# Shaping a minibinder for Aspergillus fumigatus Tfb5

The binder covers a patch of beta strands and neighboring loops on Tfb5, a subunit of the general transcription and DNA repair factor IIH from Aspergillus fumigatus. This surface mixes hydrophobic side chains with a basic stretch near the N terminus and an acidic loop.

Target sequence: MPRAIKGVLIECDPSVKAIILKYDEESHDYIVEDLDDDRHLVIKESQLQNLKERLGRELDEKVMQPEESESE

Starting minibinder, 82 residues: SYRMLARLTFRRGEPGELSLPYEAEESFSDEDAEEIEELALEAYREELGVEPESIAVFARAEGQVAALLRVGDWYTLIIFQN

In silico complex, binder last:
Amino acid sequence: MPRAIKGVLIECDPSVKAIILKYDEESHDYIVEDLDDDRHLVIKESQLQNLKERLGRELDEKVMQPEESESE
Amino acid sequence: SYRMLARLTFRRGEPGELSLPYEAEESFSDEDAEEIEELALEAYREELGVEPESIAVFARAEGQVAALLRVGDWYTLIIFQN
Repeated sequence: MPRAIKGVLIECDPSVKAIILKYDEESHDYIVEDLDDDRHLVIKESQLQNLKERLGRELDEKVMQPEESESE
Repeated sequence: SYRMLARLTFRRGEPGELSLPYEAEESFSDEDAEEIEELALEAYREELGVEPESIAVFARAEGQVAALLRVGDWYTLIIFQN
């Protein structure tokens, strides 16, 4: 008999959803329901802040890569 | 104290029927979550006659909490208002 899990429904770009799915593969810590589309997920309420911080860090790293070297 | 406002059923992969805004600042108590679970199960069993495989509850808007229940490829979304 299932117990309800408190979550947060998010809508995000498909690329962001793919990143979250990658994170969740490690330990299944974040996702309550994947609606199997490319834009929606229900995230565990208790993990939302951790997820935001992890995403923010990864996205900051990607933005910094094109600028680092001017390797022309 | 919660009343059902809406119920809809949709298949996995068809998100066009799910147009809920993200309400990050909204919260509800664990006691409210338990009440929503009980109400959602009652309505779900009356309508579908089966036990759901999962239940998630989340805020939709001020005073509104959603329950998302799944069996197989089918979701049932129920919106409650206090």

At the start, the binder's second strand pairs with the target, I55 and V57 making backbone hydrogen bonds to target I5 and G7. Binder D30 and R70 form salt bridges with target K6 and E33, respectively.

All structures and outcomes here are predicted, not measured. Each round changes the baseline, the best design so far. Residues belong to the binder unless marked as the target's.

## Round 1: L8Y, P15F, E23P

Would swapping the starting design for this variant improve predicted binding?

Result: Yes, an improvement, and it becomes the baseline. In the first helix, P15 only grazes target D37, whereas F15 rests against target L9, L35 and H40. Positions 8 and 23 make no lasting contact. Covering hydrophobic surface with a ring plausibly helps, though the three changes are not separated.

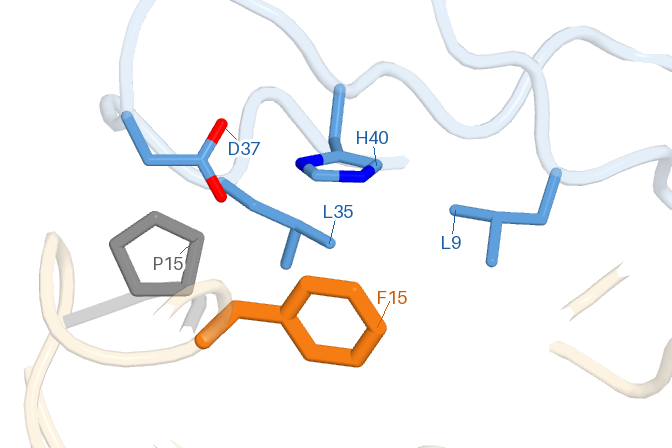
P15F near target L9, L35, D37 and H40, with the old side chain gray, the new one orange and target residues blue. Here and below, any dashes link polar atoms that lie close in one sampled model; the discussion ignores those that don't recur across predictions.

## Round 2: S29D, A61S, Q64R

Is predicted binding diminished in this variant?

Result: Yes, greatly. Loop position 29 skims target K6 either way, and the other two stay off the interface. R12 loses its contacts with target D34 and D36, but nothing at the changed sites explains why.

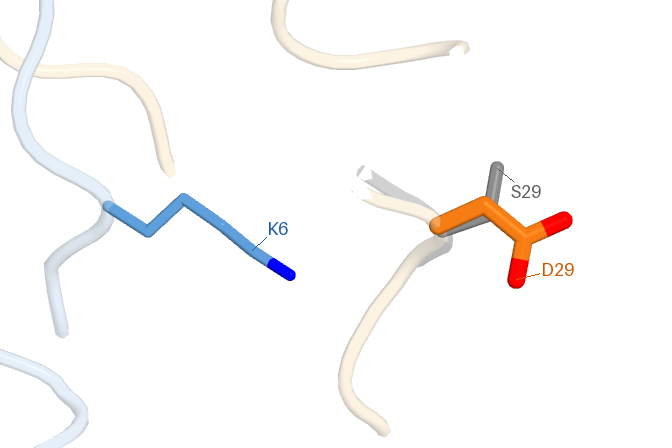
S29D beside target K6.

## Round 3: R12H, F28D, V57Q

Would these changes make the binder better?

Result: Probably not; it looks far worse. In the baseline, R12 holds target D34 and D36, F28 lies against target K6, and V57 pairs with the target strand. The variant cannot be placed reliably, so the damage cannot be traced to any one change.

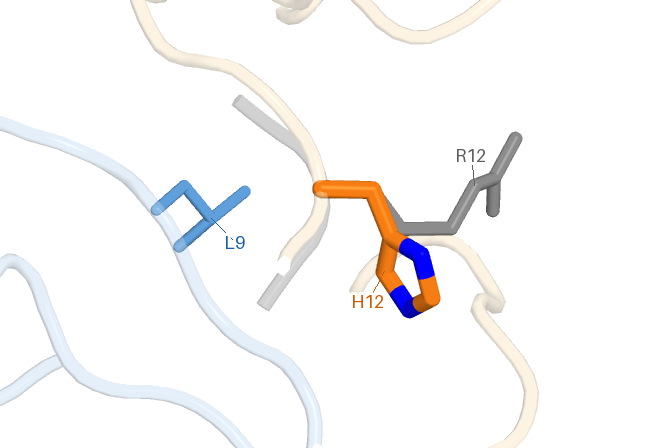
R12H with target L9, the old binder laid onto the new pose.

## Round 4: R7M, A33L, E42A

What do these changes do to the interaction?

Result: They are predicted to tighten it, and all are carried forward. In the second helix, A33 sits against target K6, while L33 only brushes target A4 and K6. Positions 7 and 42 have no stable target contact, so the contacts leave this gain unexplained.

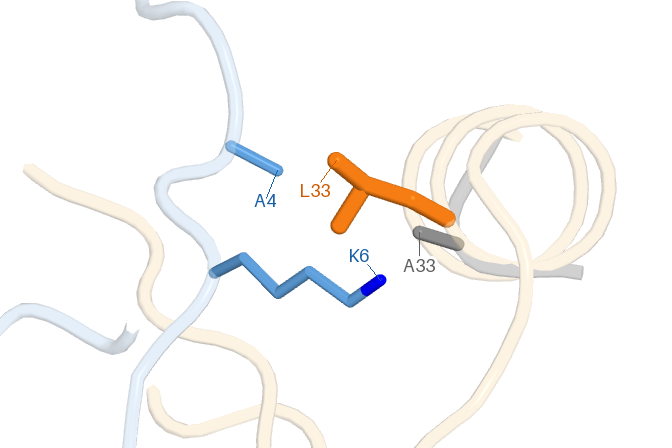
A33L beside target A4 and K6.

## Round 5: F28Q, E53L, F58W

How does predicted affinity respond?

Result: It falls sharply. Q28 gives up the backbone hydrogen bond and packing that F28 has with target K6. W58 keeps target V8 and L9 but trades target V42 for G7, and position 53 remains marginal. Losing one ring or enlarging the other could each spoil the fit.

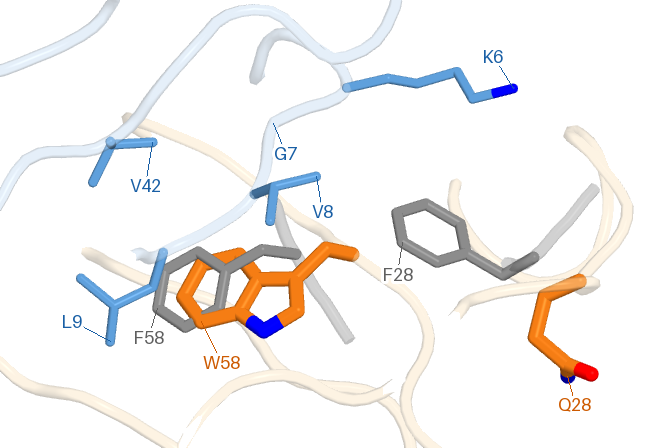
F58W and F28Q with target K6, G7, V8, L9 and V42.

## Round 6: W74R

Would replacing the baseline with W74R improve predicted binding?

Result: No, it is a lateral move, and the baseline stays. Neither side chain at this fourth-strand position engages the target, which may explain the tolerance despite some shifted contacts at R12 and Y75.

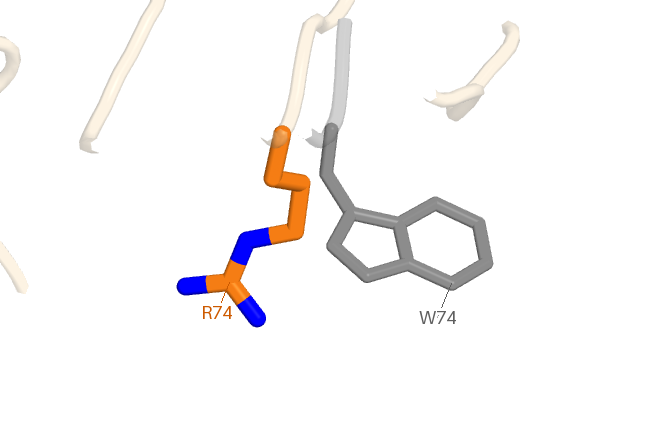
W74R, with no target residue close enough to draw.

## Round 7: A56L

Is modelled binding diminished by A56L?

Result: No, it is about the same, and A56 stays. Alanine lightly touches target I5, V32 and V42; leucine presses against these and target E33. However, the D30 salt bridge and hydrogen bonds from R12 and S54 disappear, perhaps cancelling the extra packing.

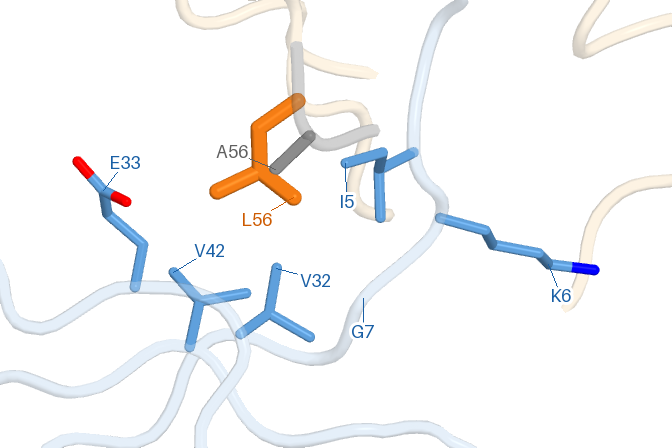
A56L among target I5, V32, E33 and V42.

## Round 8: Y22K, P23M, F28Y

Would these loop changes make the binder better?

Result: Probably not; it looks worse. Position 22 has no steady contact here, and position 23 meets target L9 either way. Y28 still lies against target K6 but lacks the backbone hydrogen bond of F28, one possible cause.

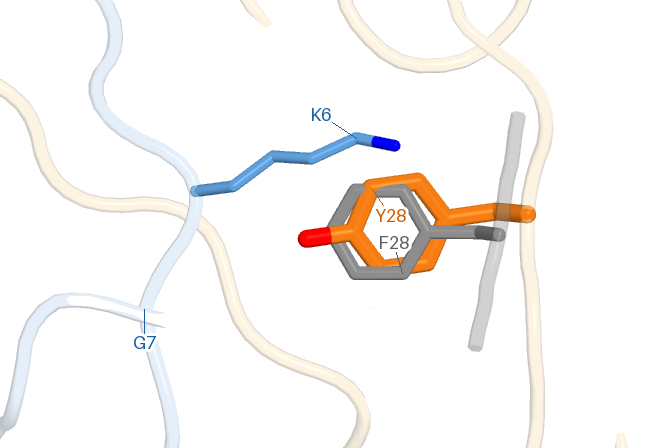
F28Y beside target K6 and G7.

## Round 9: P23E

What does P23E do to the interaction?

Result: It slightly tightens the predicted interaction and joins the baseline. Restoring the starting glutamate removes proline's contact with target L9, so direct contacts do not explain the gain. It does suggest that E23P was not the useful part of round 1.

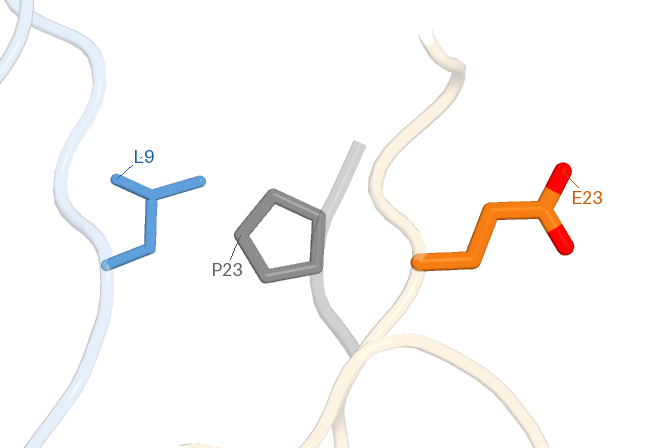
P23E near target L9.

## Round 10: G13L, I55Y, V57S

What happens to predicted affinity?

Result: It drops steeply, and no dependable binding pose emerges. All three original residues make backbone hydrogen bonds: G13 to target L35, I55 and V57 to the target strand. Side chains influence backbone shape, so the replacements may disturb these pairings.

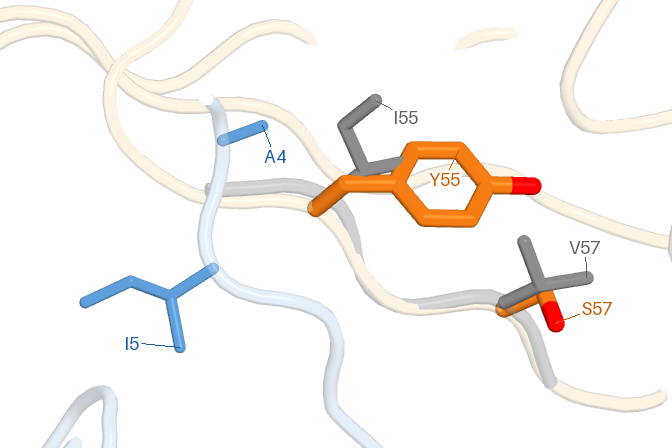
I55Y and V57S with target A4 and I5, the old binder laid onto the new pose.

## Round 11: G16L, G63N, Q81A

Would adopting this variant improve predicted binding?

Result: No, a setback. G16 makes a backbone hydrogen bond to target D37; L16 instead leans on target D36, D37 and H40, while F15 loses target L9. With positions 63 and 81 off the interface, crowding beside the acidic loop is a reasonable guess.

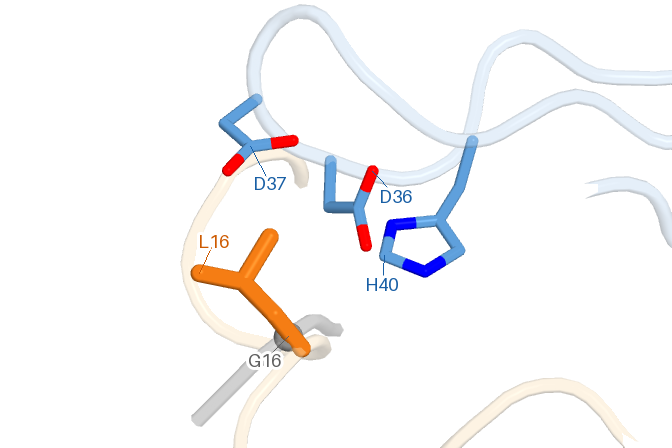
G16L against target D36, D37 and H40.

## Round 12: F15L, L33F, A42E

Is computed binding diminished in this variant?

Result: Yes, severely. L15 loses the ring's packing against target L9, L35 and H40, and neighboring R12 and G13 lose their hydrogen bonds to the target. F33 gains contact with target A4, I5 and K6, while position 42 has none. The smaller residue at 15 may unseat this region, though it is not tested alone.

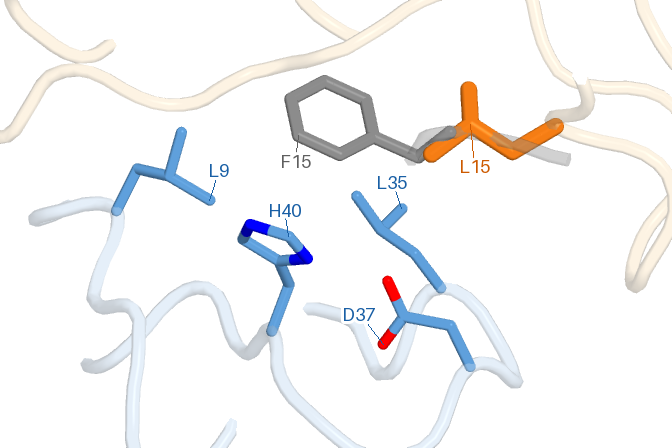
F15L near target L9, L35, D37 and H40.

## Round 13: E37W

Would E37W make the binder better?

Result: Probably not; it looks worse. From the second helix, E37 forms a salt bridge with target R3 and a hydrogen bond to the backbone of target A4. Tryptophan contacts target M1, P2 and A4 but cannot pair with a positive charge, which likely accounts for the loss.

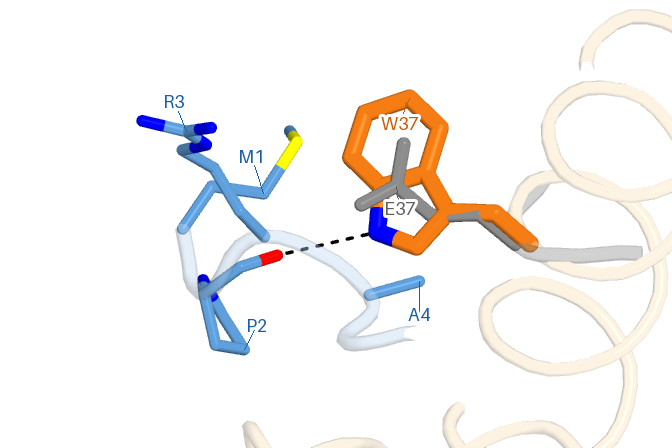
E37W with target M1, P2, R3 and A4.

## Round 14: R12K, G13Y, E53I

What do these changes do to the modelled interaction?

Result: They loosen it. K12 gains a salt bridge with target D36 but drops arginine's hydrogen bond to target D34, and Y13 loses glycine's backbone bond to target L35. Position 53 still only grazes target P2. Backbone bonding may matter more here than an added charge pair.

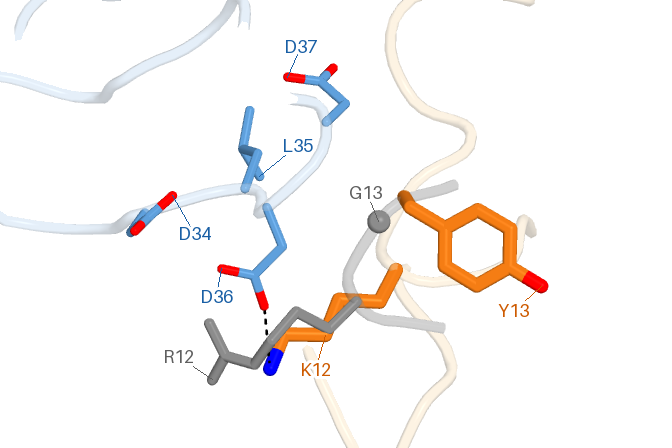
R12K and G13Y beside target D34, L35, D36 and D37.

## Round 15: E53D

How does predicted affinity respond to E53D?

Result: It holds steady, and the baseline stays. Both acids merely brush target P2 from the second strand. Target K6 switches its salt bridge from binder D30 to E26, possibly an even exchange.

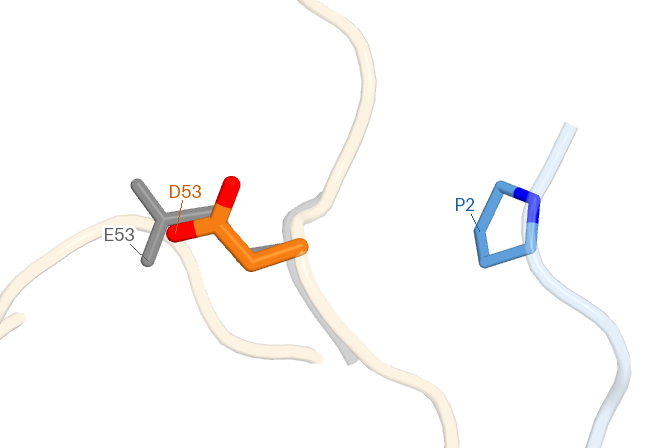
E53D near target P2.

## Round 16: G13D, F15L, I55V

Would swapping the baseline for this variant improve predicted binding?

Result: No, a large setback, with no trustworthy pose to inspect. In the baseline, G13 bonds to target L35, F15 covers the adjoining patch, and I55 rests on target P2 and A4. An acid facing the acidic loop and two smaller hydrophobic side chains could all contribute.

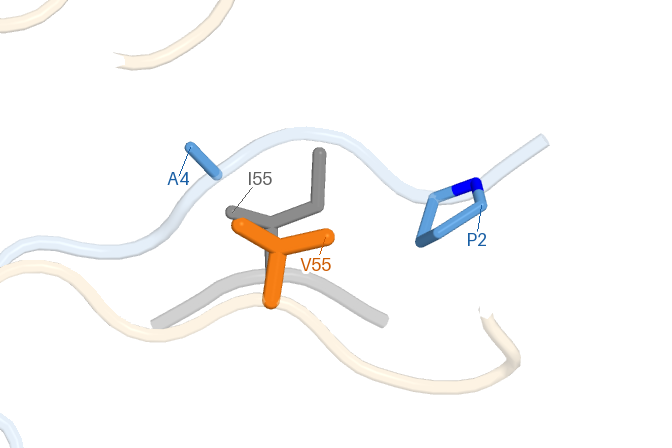
I55V beside target P2 and A4.

## Round 17: F15Y, Y22F, L33E

Is predicted binding diminished here?

Result: Yes, greatly. Yet Y15 keeps target L9, L35 and H40, F22 keeps target L9, and E33 packs more closely against target K6 than leucine does. Partly burying a hydroxyl or a charge could be costly, but the contacts offer no clear explanation.

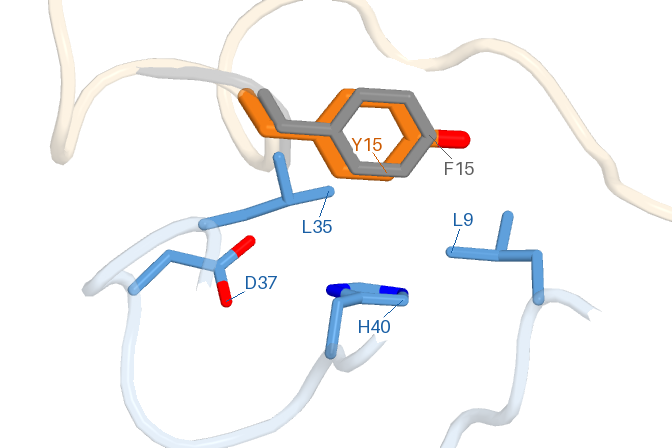
F15Y among target L9, L35, D37 and H40.

## Round 18: M4V, D32E, V71N

Would these changes make the binder better?

Result: Probably not; it looks unchanged, and they are not kept. None of these positions holds the target before or after, consistent with the neutral outcome.

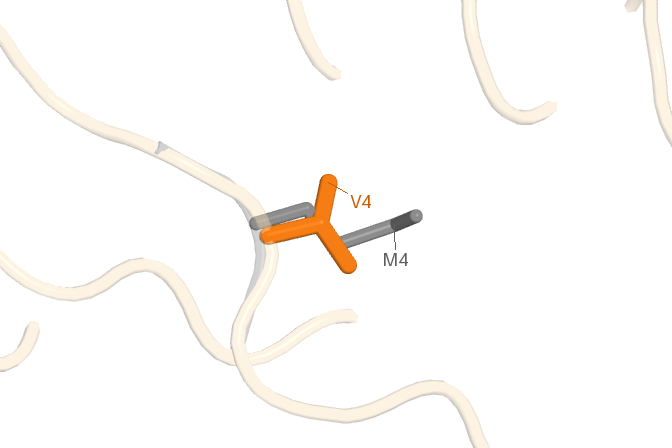
M4V, with no target residue close enough to draw.

## The resulting design

The best design is the round 9 baseline, carrying R7M, L8Y, P15F, A33L and E42A. It is predicted to bind far better than the start, with moderate confidence in its interface.

Final sequence: SYRMLAMYTFRRGEFGELSLPYEAEESFSDEDLEEIEELALAAYREELGVEPESIAVFARAEGQVAALLRVGDWYTLIIFQN

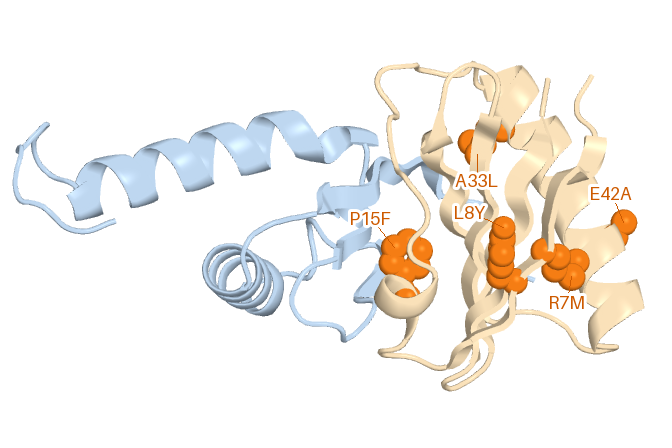
The final complex, target pale blue and binder pale orange, with side chains that differ from the start as orange spheres.

## What this target wants

The predictions favor a binder strand that pairs with target I5 and G7 through beta-branched I55 and V57, with F58 covering target V8, L9 and V42. They also favor phenylalanine at 15, over target L9, L35 and H40, and at 28, against target K6. Along the target's D34 to D37 stretch, they favor R12 and glycines at 13 and 16, all making hydrogen bonds that involve backbone.

Complementary charges complete the modelled interface: E37 meets target R3, D30 meets target K6, and R70, supported by S54 and Y75, meets target E33.

Designs fare worse when they replace those glycines or phenylalanines, or alter the pairing residues, although this evidence comes from grouped changes. Single changes argue against trading the acid at 37 for a bulky ring, and show no predicted benefit from extra packing at 56.